Student: The target is an N-acetyltransferase from Actinomycetes: MEHAVDVADNPEARRYEIRVDGKQAGFADYRLRGDRMVFTHTEIDEEYEGQGLGGALIRVALDAARDTGLRVVPLCPFVAAYIEKHQEYADLVAEAPPESEPAR

The starting binder is a nanobody, numbered sequentially rather than by an antibody scheme: QVQLQESGGGLVQPGGSLRLSCAASGFTFSNHYMNWVRQAPEKGLEWVSAISKDGSNIYYKDSVKGRFTVSRDNAKNTLYLQMNSLKPEDAAQYYCAKLELHDGILYLYRGQGTQVTVSS

Where do they meet?

Tutor: Structures and outcomes here are computed, not measured, with each effect resting on a prediction model's assessment of the interface. The binder's CDR3 loop covers a nonpolar target patch including Pro74, Ala80, Ile83, Ala90 and Val93, then follows the target loop through Glu95, Ala96 and Pro97. Binder Tyr33 and Asn35 in CDR1 meet target Gln87, and framework residues Trp47 and Arg110 reach acidic target side chains.

Student: What does N35E do to the binder?

Tutor: Asn35 hydrogen-bonds to target Gln87, and with glutamate there the variant ranks worse. The model cannot place it reliably. Glutamate is longer, charged and lacks asparagine's donor group, so it probably cannot make the same bond.

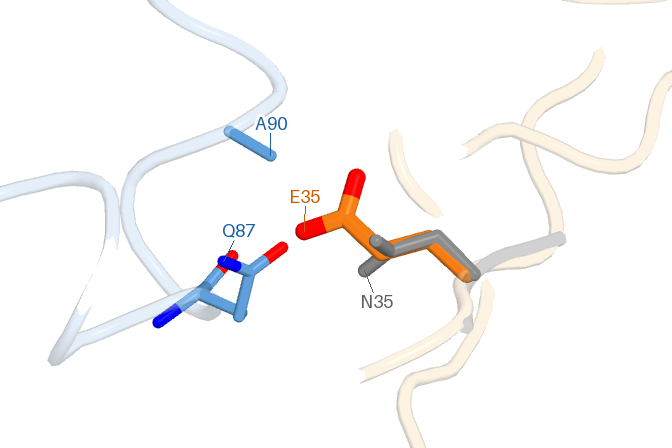
N35E overlaid on the earlier pose, with the old side chain gray, the new one orange, and target Gln87 and Ala90 blue. Here and below, any dashes link polar atoms that lie close in one sampled model; the description keeps to bonds found in a majority of the models.

Student: How about L101I, in CDR3?

Tutor: Leu101 rests against target Ala80 and Ala81. The substitution is predicted to weaken binding greatly, and no dependable arrangement emerges. Isoleucine branches right beside the backbone, which may disturb the loop's shape.

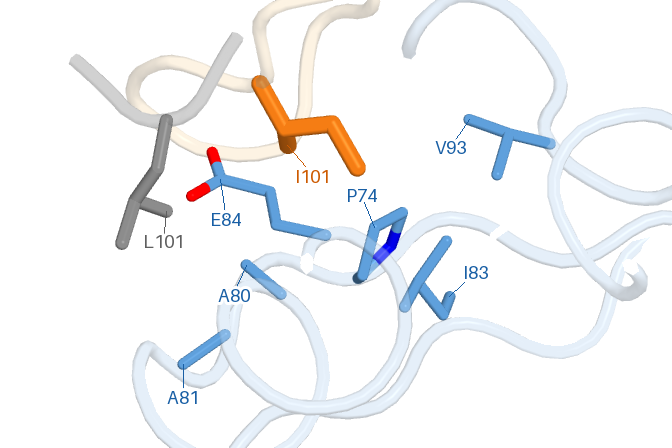
L101I, with target residues including Ala80, Ala81 and Glu84.

Student: And N35I, at the residue bonded to target Gln87?

Tutor: That variant is far less likely to bind, by the model. Its placement is uncertain, but a hydrocarbon side chain would presumably leave the target's amide without its polar partner.

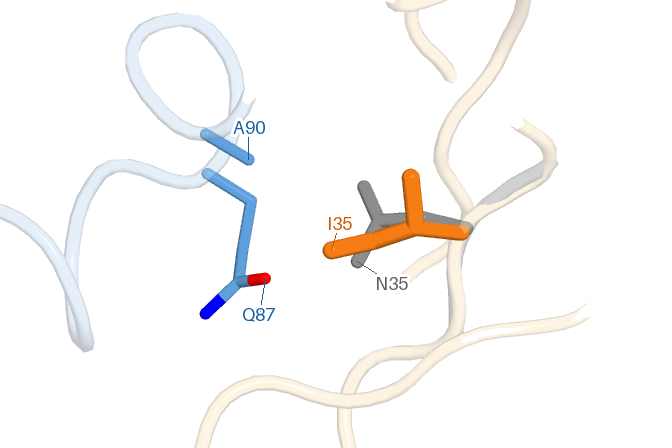
N35I superimposed on the earlier pose, beside target Gln87 and Ala90.

Student: What does L106W do?

Tutor: Leu106 in CDR3 nestles among target Pro74, Ala80, Ile83 and Val93. With tryptophan, the design is expected to be a much weaker binder. The model finds no reliable pose, and the double ring is probably too bulky for a hollow that accommodates leucine.

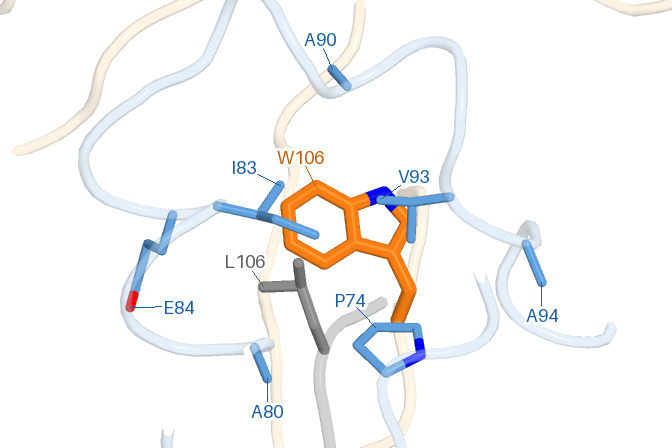
L106W overlaid on the earlier pose, among target Pro74, Ala80, Ile83 and Val93.

Student: N35Y offers a hydroxyl in place of the amide that meets target Gln87. How does it fare?

Tutor: It ranks far worse than the start, with no trustworthy pose. Tyrosine can form hydrogen bonds, but its ring likely holds the hydroxyl too far out. The position seems to need both small size and polarity.

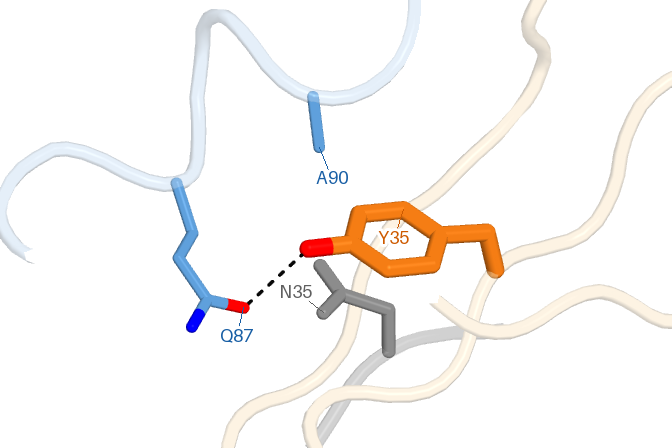
N35Y, with target Gln87 and Ala90.

Student: What about E100Q?

Tutor: Glu100 in CDR3 only grazes target Glu84. The variant is expected to be a stronger binder and becomes the current lead, so E100Q is carried forward. Gln100 makes no consistent target contact. The benefit may come from removing a negative charge near an acidic surface.

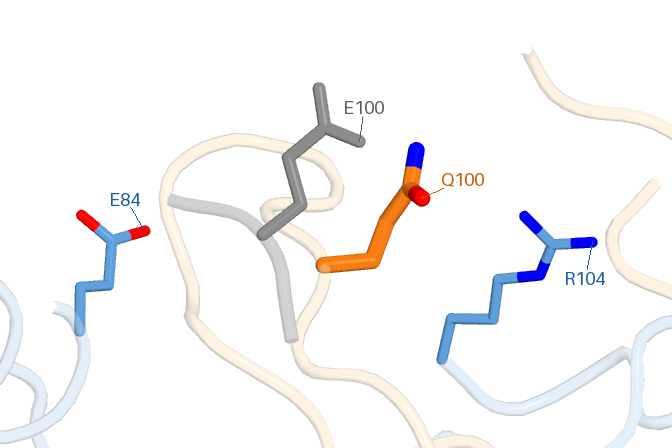
E100Q, with target Glu84 and Arg104.

Student: With E100Q in place, what does L108Q do?

Tutor: In the current lead, Leu108 in CDR3 lies against target Val93 and Glu95, and its backbone hydrogen-bonds to that of target Ala94. The variant is predicted to bind more weakly. Gln108 merely brushes target Pro97, Pro98 and Glu99. Leucine's fit may be what holds the two backbones in register.

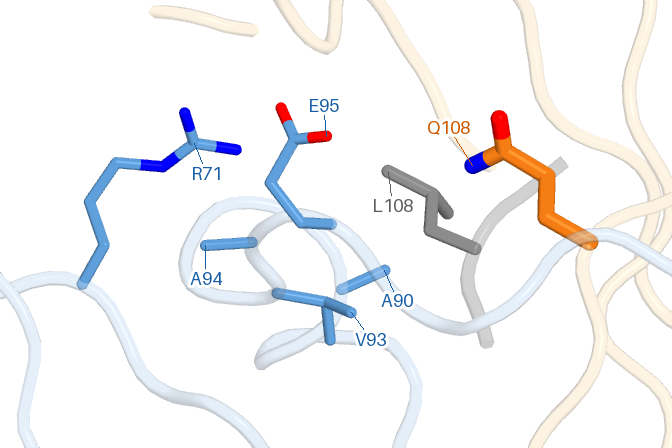
L108Q, with target residues including Val93, Ala94 and Glu95.

Student: And Y107H, next door?

Tutor: Tyr107 stretches along target Glu95, Ala96 and Pro97. Histidine ranks worse. The binder shifts, and His107 finds no lasting contact. Aromatic rings often stack well against proline, and the smaller, more polar ring may cover this stretch less effectively.

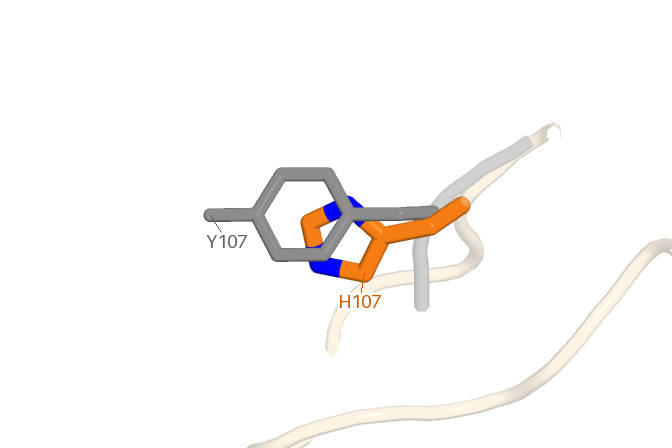
Y107H, with the old binder overlaid on the new pose and no target residue near enough to draw.

Student: What happens with L108M, which keeps the side chain nonpolar?

Tutor: It replaces the leucine that touches target Val93 and Glu95, and is predicted to weaken binding sharply. Met108 keeps the backbone bond to target Ala94 but leans against Asp91 instead. That suggests the backbone bond is not enough without the right side-chain fit.

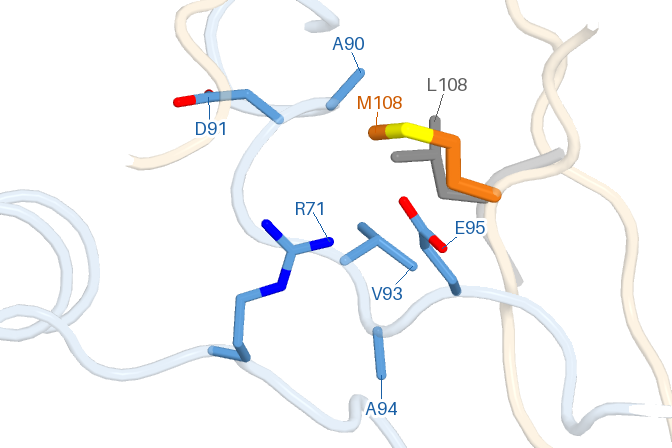
L108M, with target Asp91, Val93, Ala94 and Glu95 among the residues drawn.

Student: Y33F removes a hydroxyl in CDR1. What follows?

Tutor: Tyr33 sits against target Gln87. By the model, the phenylalanine variant is much less likely to bind, and its position is unresolved. The hydroxyl may suit these polar surroundings, but Tyr33 shows no hydrogen bond to the target, so the contacts don't explain so large an effect.

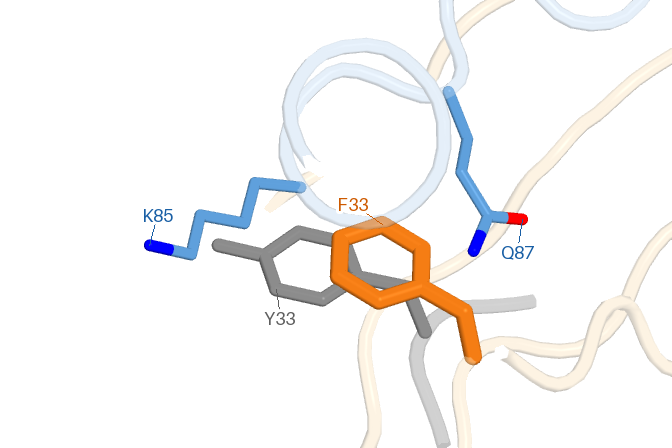
Y33F, beside target Lys85 and Gln87.

Student: How does L99I compare with the current lead?

Tutor: There, Leu99 in CDR3 contacts target Ile83, Ala90 and Val93. The isoleucine variant is expected to be a weaker binder. Of those partners, Ile99 keeps only Ala90, so moving the branch apparently stops the side chain from spanning the patch.

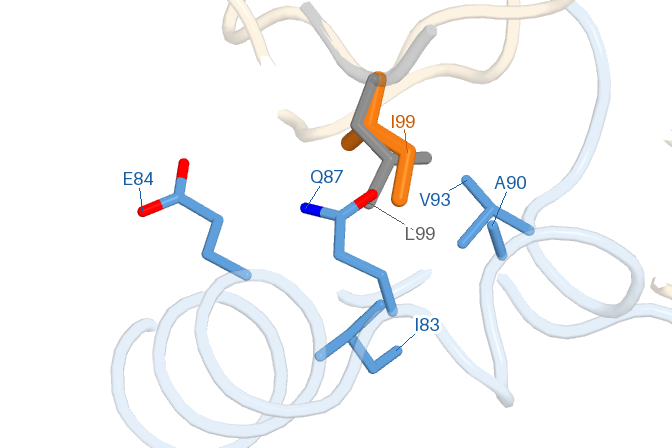
L99I, with target residues including Ile83, Ala90 and Val93.

Student: And Y107P, replacing the ring that lies along target Glu95 to Pro97?

Tutor: It ranks far worse. The binder moves, and Pro107 has no steady partner, although binder Leu101 gains a backbone hydrogen bond to target Glu84. Proline removes the broad aromatic surface and restricts the backbone, and either could unseat the loop.

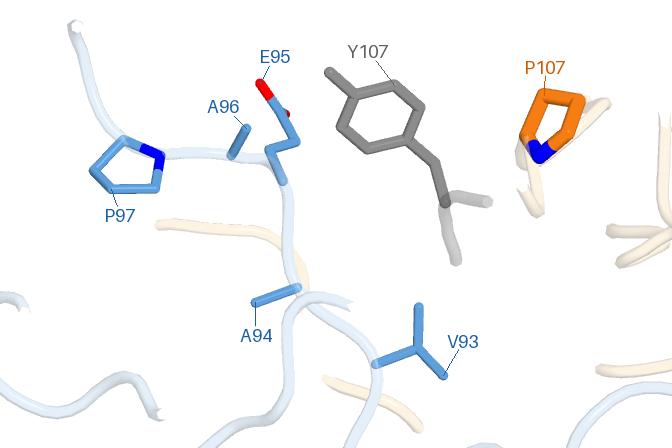
Y107P, alongside the target stretch from Val93 to Pro97.

Student: What does a charge do in L99E?

Tutor: Leu99 occupies the patch formed by target Ile83, Ala90 and Val93. With glutamate, the design is predicted to bind far more weakly. No convincing complex results, plausibly because burying a carboxylate among nonpolar groups strips away its water without compensation.

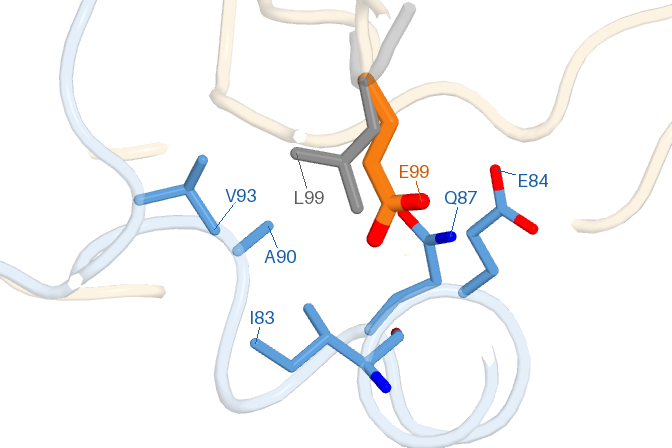
L99E laid over the earlier pose, near target Ile83, Ala90 and Val93.

Student: How about L101H?

Tutor: In the current lead, Leu101 only skims target Glu84. This variant is predicted to bind much more tightly and becomes the current lead, carrying both E100Q and L101H. His101 also just skims Glu84, while binder Leu106 loses its contact with target Ile83, so the contacts don't account for the gain. A polar ring may simply suit this acidic edge better than leucine.

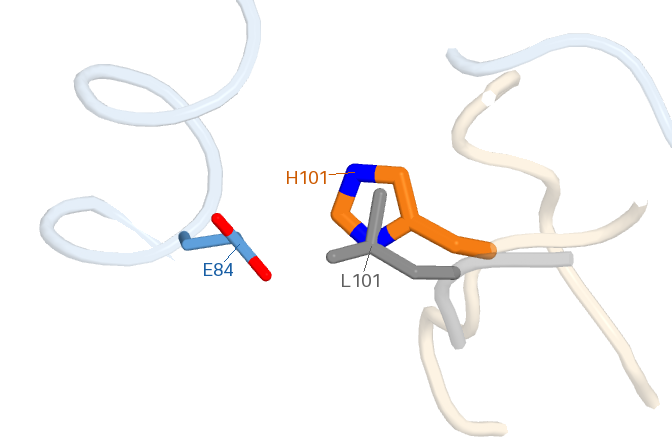
L101H, beside target Glu84.

Student: On that background, what does L108I do?

Tutor: Leu108 still touches target Val93 and Glu95, now with backbone hydrogen bonds to both Ala94 and Ala96. The model makes the variant far less likely to bind and cannot settle on its placement. Together with glutamine and methionine, this points to a need for leucine's particular shape.

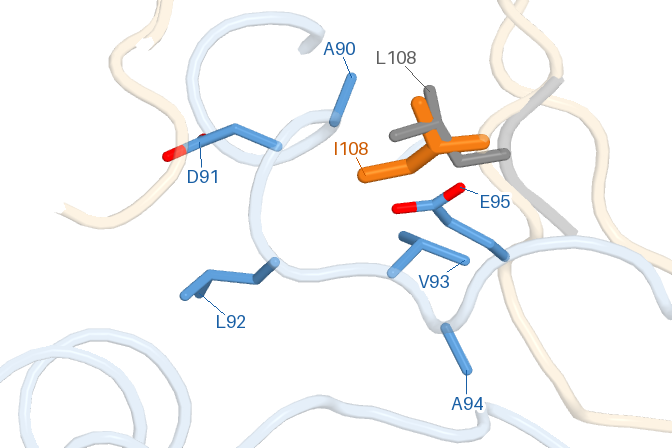
L108I superimposed on the earlier pose, near target Val93, Ala94 and Glu95.

Student: What about Y107N?

Tutor: Tyr107 continues to cover target Glu95, Ala96 and Pro97, and asparagine is predicted to weaken binding. Asn107 keeps the first two contacts but loses Pro97, while binder Leu106 regains target Ile83. Every replacement tried here loses Pro97, suggesting that tyrosine's reach matters.

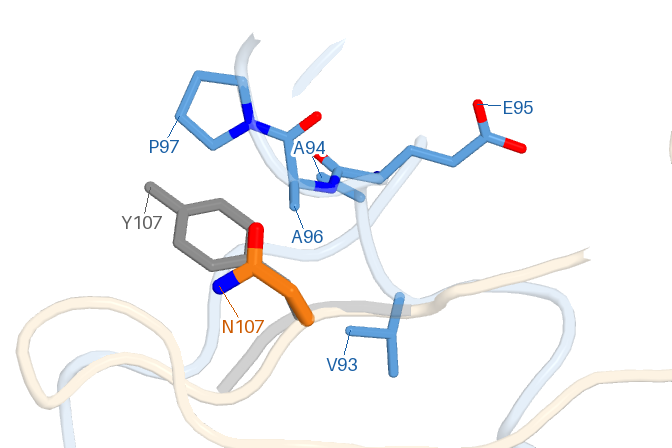
Y107N, with target residues Val93 through Pro97.

Student: L99K puts a positive charge where leucine meets target Ile83, Ala90 and Val93. What is the result?

Tutor: The variant is expected to be a much weaker binder, and it has no reliable pose. Although acidic residues surround the site, this spot is nonpolar, and it appears to tolerate neither charge.

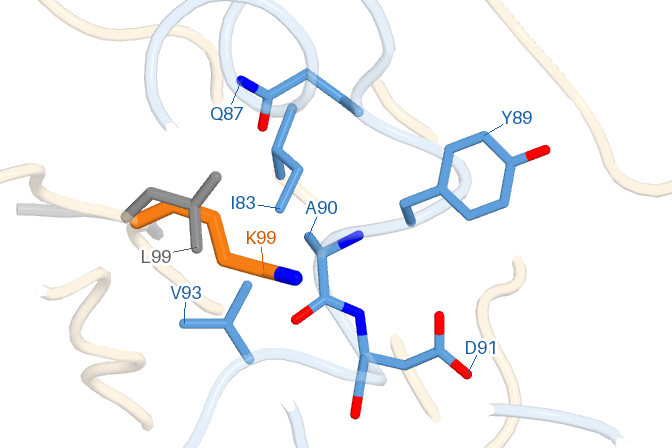
L99K overlaid on the earlier pose, with target residues including Ile83, Ala90, Asp91 and Val93.

Student: And I105L?

Tutor: Ile105 in CDR3 leans on target Leu75. The variant ranks worse than the current lead. Leu105 keeps that contact, and binder Leu99 and His101 settle against target Glu84, but binder Leu108 loses its backbone bond to target Ala96. The altered branching may nudge the loop and loosen its backbone pairing.

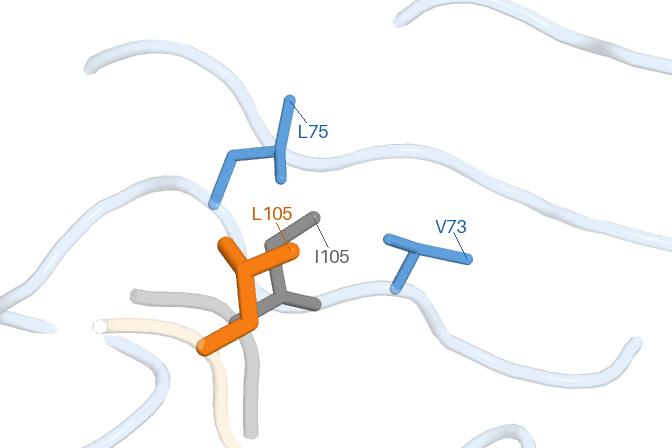
I105L, beside target Val73 and Leu75.

Student: Which design is best overall?

Tutor: The one carrying E100Q and L101H, which ranks far better than the start and has a confidently predicted interface: QVQLQESGGGLVQPGGSLRLSCAASGFTFSNHYMNWVRQAPEKGLEWVSAISKDGSNIYYKDSVKGRFTVSRDNAKNTLYLQMNSLKPEDAAQYYCAKLQHHDGILYLYRGQGTQVTVSS

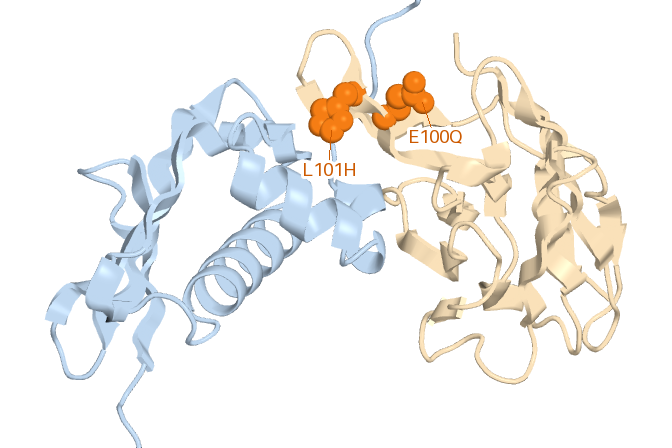
The whole final complex, with the target pale blue, the binder pale orange, and the E100Q and L101H side chains as orange spheres.

Student: So what does this target want from a binder?

Tutor: The predictions favor closely fitted leucines in CDR3: Leu99 against target Ile83, Ala90 and Val93, Leu106 against Pro74, Ala80 and Glu84, and Leu108 against Val93 and Glu95, with backbone bonds to Ala94 and Ala96. They also favor Ile105 on target Leu75, Tyr107 reaching target Pro97, and Tyr33 and the small amide of Asn35 at target Gln87. Binder Trp47 hydrogen-bonds to the Gln87 backbone and Arg110 forms a salt bridge with target Glu95, though no variant tests either.

Near target Glu84, the model prefers neutral glutamine at binder position 100 and histidine at 101. It disfavors charge at 99, a bulky ring at 106, replacing Asn35 or either of those tyrosines, and even swaps between leucine and isoleucine, probably because shape matters here as much as nonpolar character.